Substitutions in a minibinder against a 2Fe-2S domain protein

The target is a 2Fe-2S iron-sulfur cluster binding domain-containing protein from a Spirochaetales bacterium.

Target sequence: MIITLDLNGKEETLDIDPSLRLIHLLRNTFGLLGTKEGCLHGHCGYCLVFLNDQLVLSCLTPAFSTHRGKVVTIEGFRGTPEYYDIEKGFLEVQYTPCGFCASARVLLTHAILQETLHPTEQMIRKRFTAILCRCTDPSRLVAGVQRAAAIRRHRQHAV

Starting binder sequence: FNYFEIIRKIREKSNKEEYLLYVIAFRLHMFAVEFRKMEAEGFDAEVVEEVAKNIEKIKKKIKKLLKNKNLSDSARQRVRSYLAAA

Nothing here is measured experimentally; all structures and binding effects are computational predictions.

Trial 1 changes binder R to E at position 27 and F to L at position 31, both in helix 2. R27 lies against the target's like-charged R21, and F31 against its S19, P62 and F64. Versus the starting baseline, the pair is predicted to bind worse. It has no reliable placement, so the cause is unclear, but removing the apparent charge clash brings no gain in this combination.

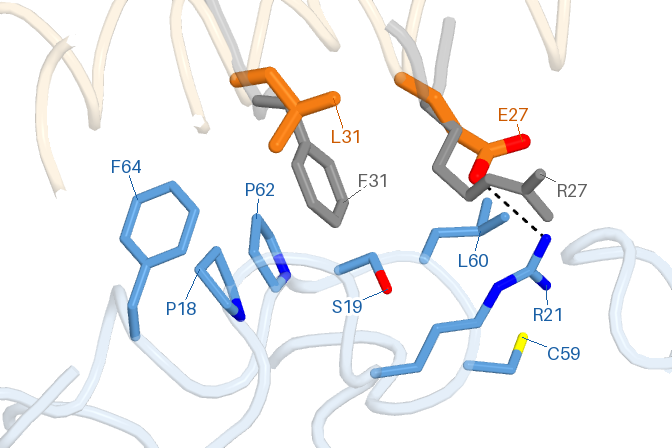
F to L at position 31 and R to E at position 27 near target S19, R21, P62 and F64, with old side chains gray, new ones orange and target residues blue. Only one of the repeated predictions is pictured each time, with dashes for its possible hydrogen bonds; the text follows the consensus of the predictions, so the two can differ.

Trial 2 changes F to Q at position 1, a loop residue with no steady target contact, and F to W at position 31, beside target S19, P62 and F64. The model predicts improved binding, and both substitutions enter the baseline. Q1 stays uninvolved, while W31 keeps the old contacts and hydrogen bonds to the target's L60 backbone. The larger ring with its NH donor is the likelier cause, though it is not tested alone.

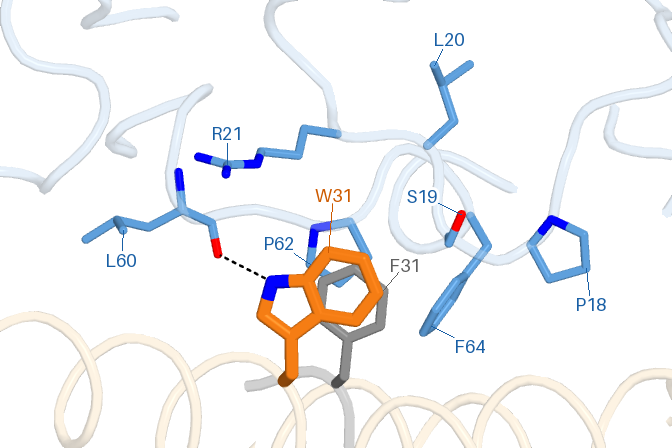
F to W at position 31, with target S19, L60, P62 and F64.

Trial 3 changes F to D at position 4 in helix 1 and V to A at position 51 in helix 3. F4 touches target L55 and A130, and V51 touches P18 and F64. The variant is expected to be a looser binder than the baseline. No dependable pose emerges; both substitutions remove nonpolar bulk from nonpolar patches, so either could be responsible.

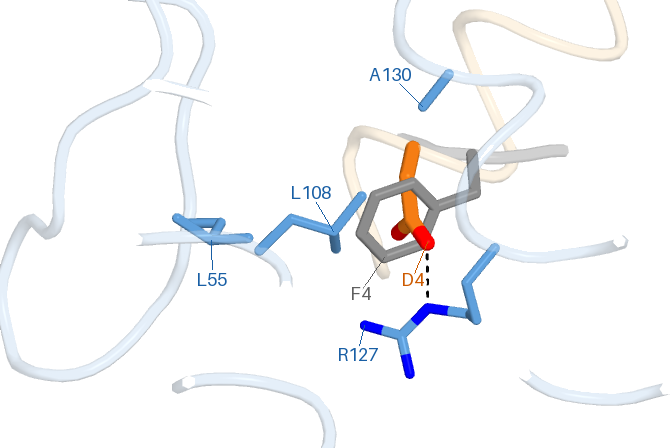
F to D at position 4, with target L55, L108 and A130.

Trial 4 changes V to T at position 23, against target H41, and W to Y at position 31, where the ring meets S19, P62, F64 and the L60 backbone. This form is predicted to perform about on a par with the baseline and is not kept. T23 adds a hydrogen bond to H41. Y31 retains P62 and F64 but bonds to the S19 backbone instead, suggesting that another hydrogen-bonding aromatic can serve.

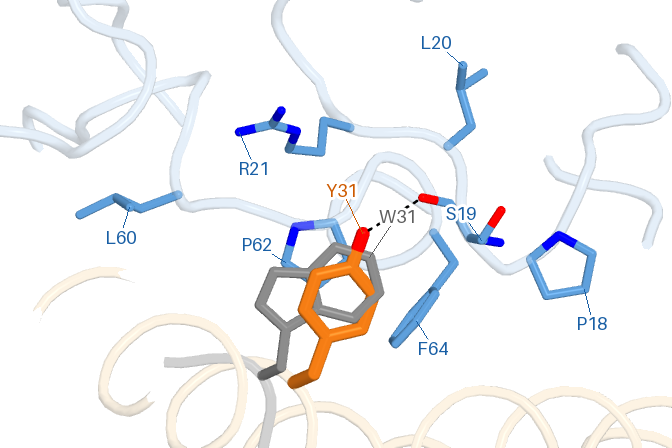
W to Y at position 31, with target S19, L60, P62 and F64.

Trial 5 changes I to T at position 7 and E to Y at position 50. I7 only grazes target G42, H43 and L57, while E50 rests on P18 near the like-charged D17. In summary, the prediction is a setback. The model cannot place this binder with confidence, leaving no contacts to explain the decline.

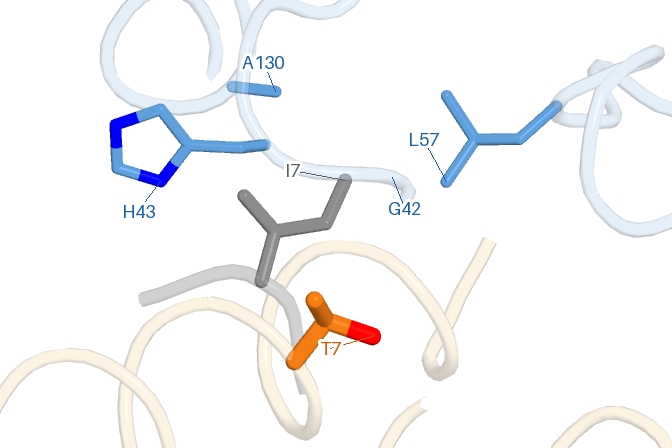
I to T at position 7, with target G42, H43 and L57.

Trial 6 changes R to S at position 27, by target R21 and L60, and F to R at position 43, a loop residue against M1, I3 and H67. The computed outcome is a large decline, with no trustworthy pose. Losing the long side chain at 27 or the ring at 43 could each cost packing.

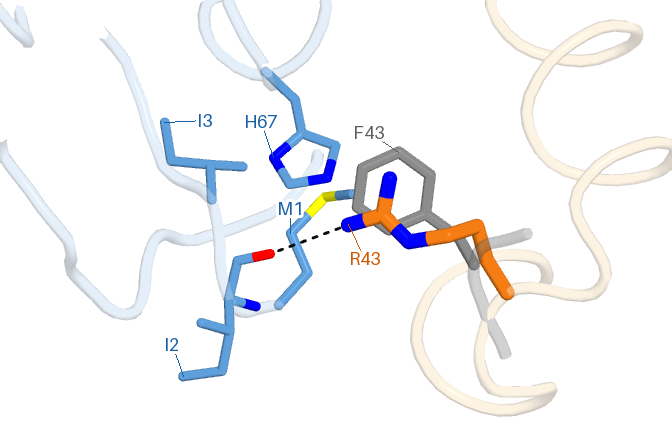
F to R at position 43, with target M1, I3 and H67.

Trial 7 changes F to L at position 4, against target L55 and A130, and R to K at position 27, by R21 and L60. Versus the baseline, the pair is predicted to bind about equally well and is set aside. L4 meets target L48, L55 and L57, and K27 keeps the arginine's contacts. Preserving each side chain's character probably explains the tolerance.

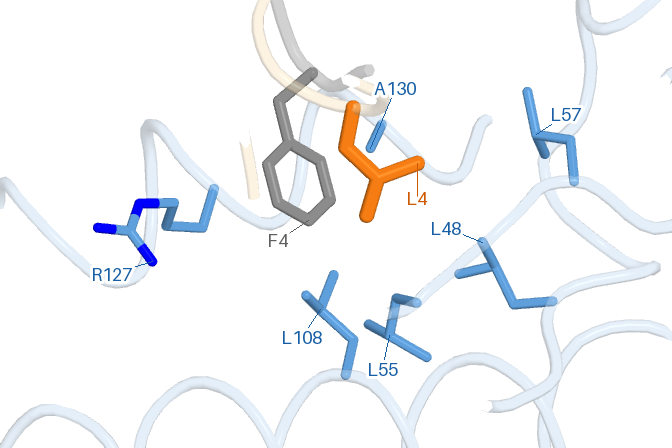
F to L at position 4, with target L48, L55, L57 and A130.

Trial 8 changes F to I at position 26, against target L60, and V to I at position 51, against P18 and F64. The model predicts improved binding, and both are carried forward. I26 has no steady target contact, whereas I51 also reaches M1, plausibly filling that nonpolar patch better. Elsewhere, binder E12 and Y19 gain hydrogen bonds to target T129 and the G42 backbone, so the credit remains uncertain.

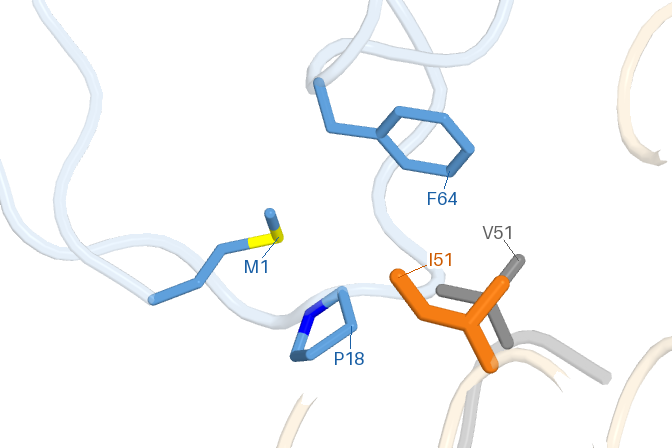
V to I at position 51, with target M1, P18 and F64.

Trial 9 changes F to Y at position 35, which only brushes target F64. The variant is predicted to bind more loosely than the baseline. Y35 is just as peripheral, but binder M30 loses target P62 and W31 loses T61. The hydroxyl may disturb how helix 2 sits while gaining no target partner.

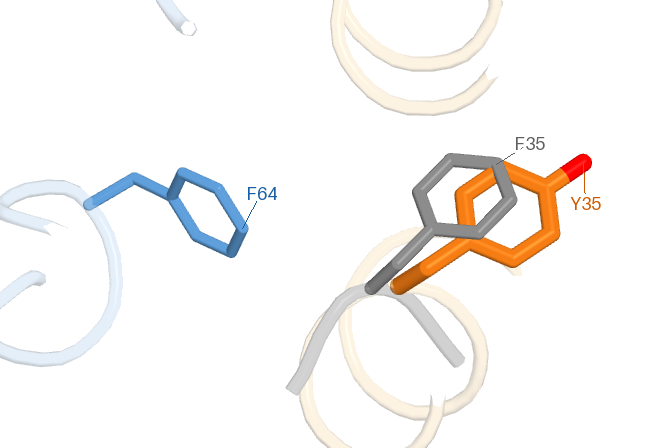
F to Y at position 35, with target F64.

Trial 10 changes V to I at position 23, against target H41 and L60, and E to R at position 41, which touches target H67 and forms a salt bridge with R68. This form is predicted to perform worse than the baseline. I23 loses L60, and R41 trades the salt bridge for a hydrogen bond to the H67 backbone. Either the added bulk or the charge reversal could account for it.

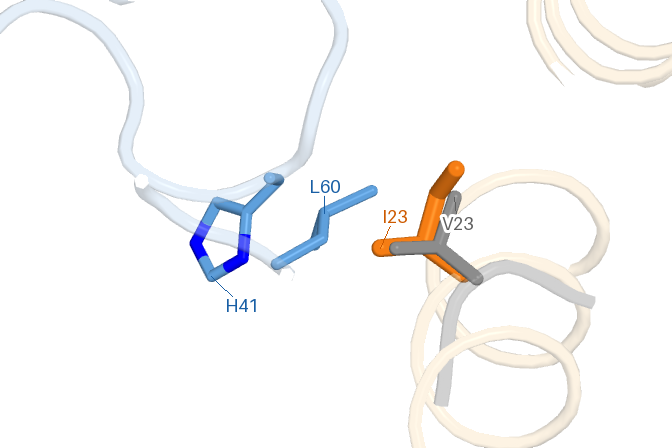
V to I at position 23, with target H41 and L60.

Trial 11 changes E to R at position 50, on target P18 and near D17. The predicted change is roughly neutral, and E50 stays. R50 keeps P18 and forms a salt bridge with D17, perhaps worth little because water competes for such pairs.

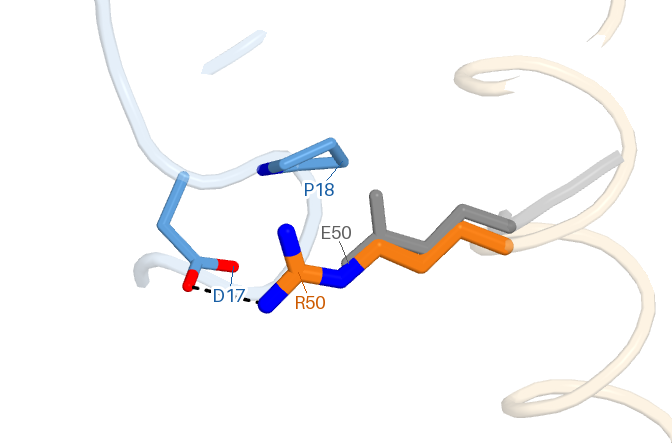
E to R at position 50, with target D17 and P18.

Trial 12 changes F to Y at position 43, against target M1 and H67, and E to Y at position 50, by P18 and D17. The computed outcome is a decline. Y43 adds hydrogen bonds to H67 and the I2 backbone, and Y50 keeps P18, so the contacts do not explain it. Y50 is suspect because it also appears in trial 5.

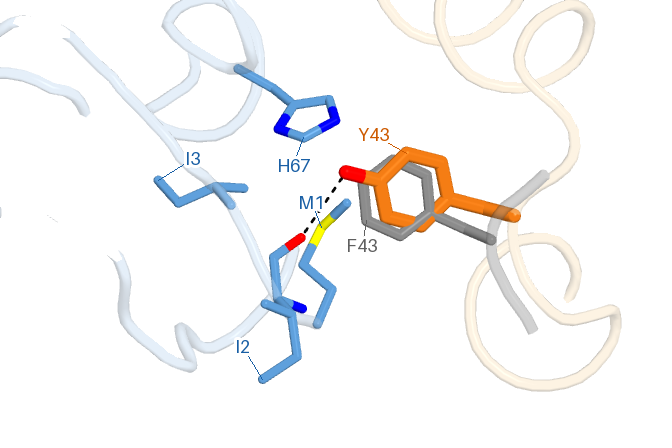
F to Y at position 43, with target M1, I2 and H67.

Trial 13 changes V to S at position 23, against target H41 and L60. Versus the baseline, it is predicted to bind better and is adopted. S23 gives up L60 but stays against H41 and hydrogen bonds to its backbone, while binder Y3, I7 and I10 gain target contacts and F4 and R8 lose some. A small hydroxyl side chain seems to suit this spot, consistent with T appearing in a neutral pair and I in a worse one.

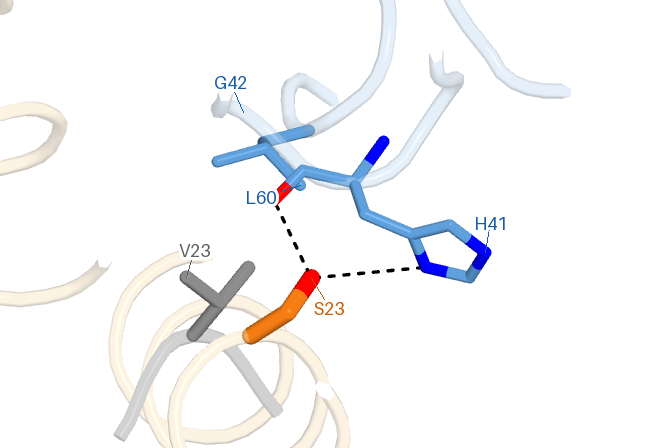
V to S at position 23, with target H41, G42 and L60.

Trial 14 changes M to H at position 30, against target L60. The model predicts essentially unaltered binding, and M30 stays. H30 hydrogen bonds to the L60 backbone, while binder W31 switches its own bond from there to the P18 backbone and E34 loses its bond to S65. The gains and losses apparently cancel.

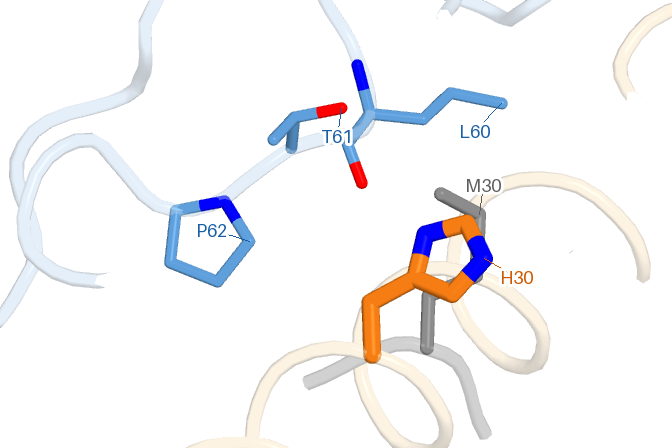
M to H at position 30, with target L60, T61 and P62.

Trial 15 changes R to Q at position 11 and L to F at position 20. R11 hydrogen bonds to the backbone of target H43, T129 and A130, and L20 touches H41. The variant is expected to be about on par with the baseline and is not kept. Q11 keeps the H43 and T129 bonds and touches L132, while F20 still meets H41. Hydrogen bonding may matter more than charge at 11.

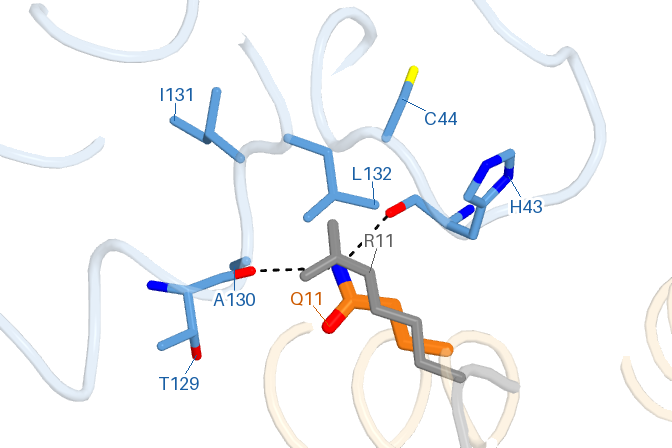
R to Q at position 11, with target H43, T129, A130 and L132.

Trial 16 changes E to G at position 34 and F to Y at position 43. E34 lies along target P62, F64 and S65, hydrogen bonding to S65, and F43 touches M1 and H67. This form is predicted to outperform the baseline and replaces it. G34 makes only slight contact, Y43 hydrogen bonds to H67, and binder M38 gains H67 too. Removing the glutamate may let helix 2 settle differently. Since Y43 also appears in trial 12, it does not guarantee a gain.

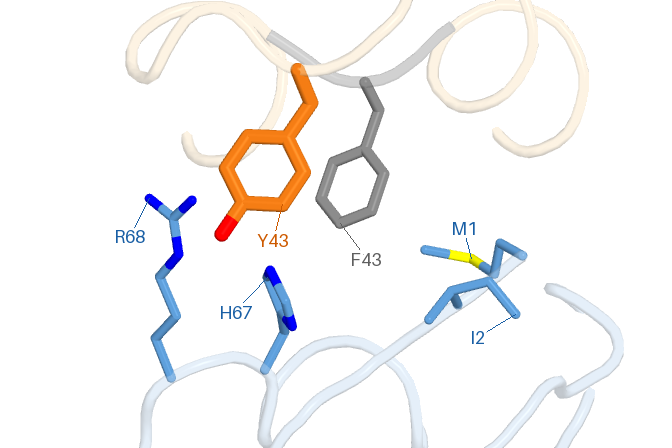
F to Y at position 43, with target M1, H67 and R68.

Trial 17 changes F to Y at position 4, now against target K126, and I to F at position 10, against G42 and H43. The prediction is a setback. Neither new ring holds a steady target contact, and binder R11 loses its bond to the A130 backbone, suggesting that helix 1 fits less well.

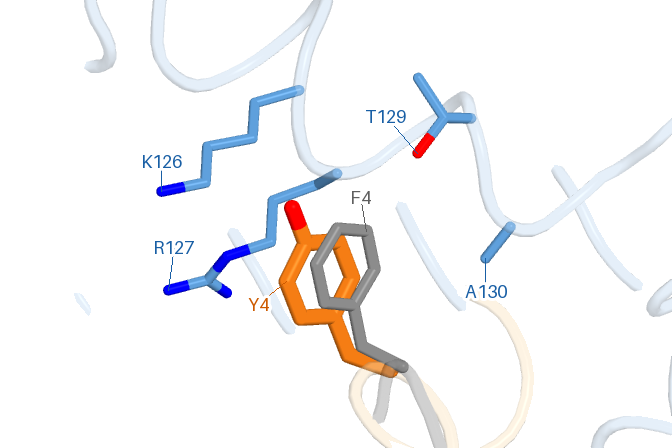
F to Y at position 4, with target K126, T129 and A130.

The best design comes from trial 16. It carries Q1, S23, I26, W31, G34, Y43 and I51, has a confidently modelled interface, and is predicted to bind far better than the start.

Final binder sequence: QNYFEIIRKIREKSNKEEYLLYSIAIRLHMWAVGFRKMEAEGYDAEVVEEIAKNIEKIKKKIKKLLKNKNLSDSARQRVRSYLAAA

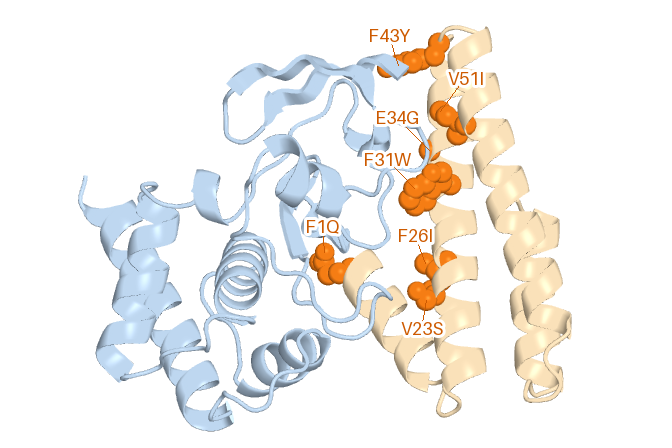
The final complex, with the target pale blue, the binder pale orange and side chains that differ from the start as orange spheres.

Against this target, the predictions favor nonpolar packing supported by hydrogen bonds to its backbone. In binder helix 1, Y3, I6 and I7 cover the patch around target L57, I10 meets G42 and H43, and position 11 offers a donor, R or Q, to the H43 and T129 backbone. Binder Y19, L20 and a small hydroxyl at 23, best as S, surround target H41. Position 31 favors a hydrogen-bonding aromatic, W or perhaps Y, by target P62 and F64. I51 suits target M1 and F64, and a ring at 43 suits H67, with Y kept alongside G34.

The predictions disfavor Y at 35. With less certainty, because they come in pairs, they also disfavor D or Y at 4, T at 7, F at 10, I at 23, L at 31, R at 41 or 43, Y at 50 and A at 51. Fixing apparent charge clashes brings no predicted gain: position 27 fares best as R or K despite target R21, and a salt bridge from 50 to target D17 makes little difference.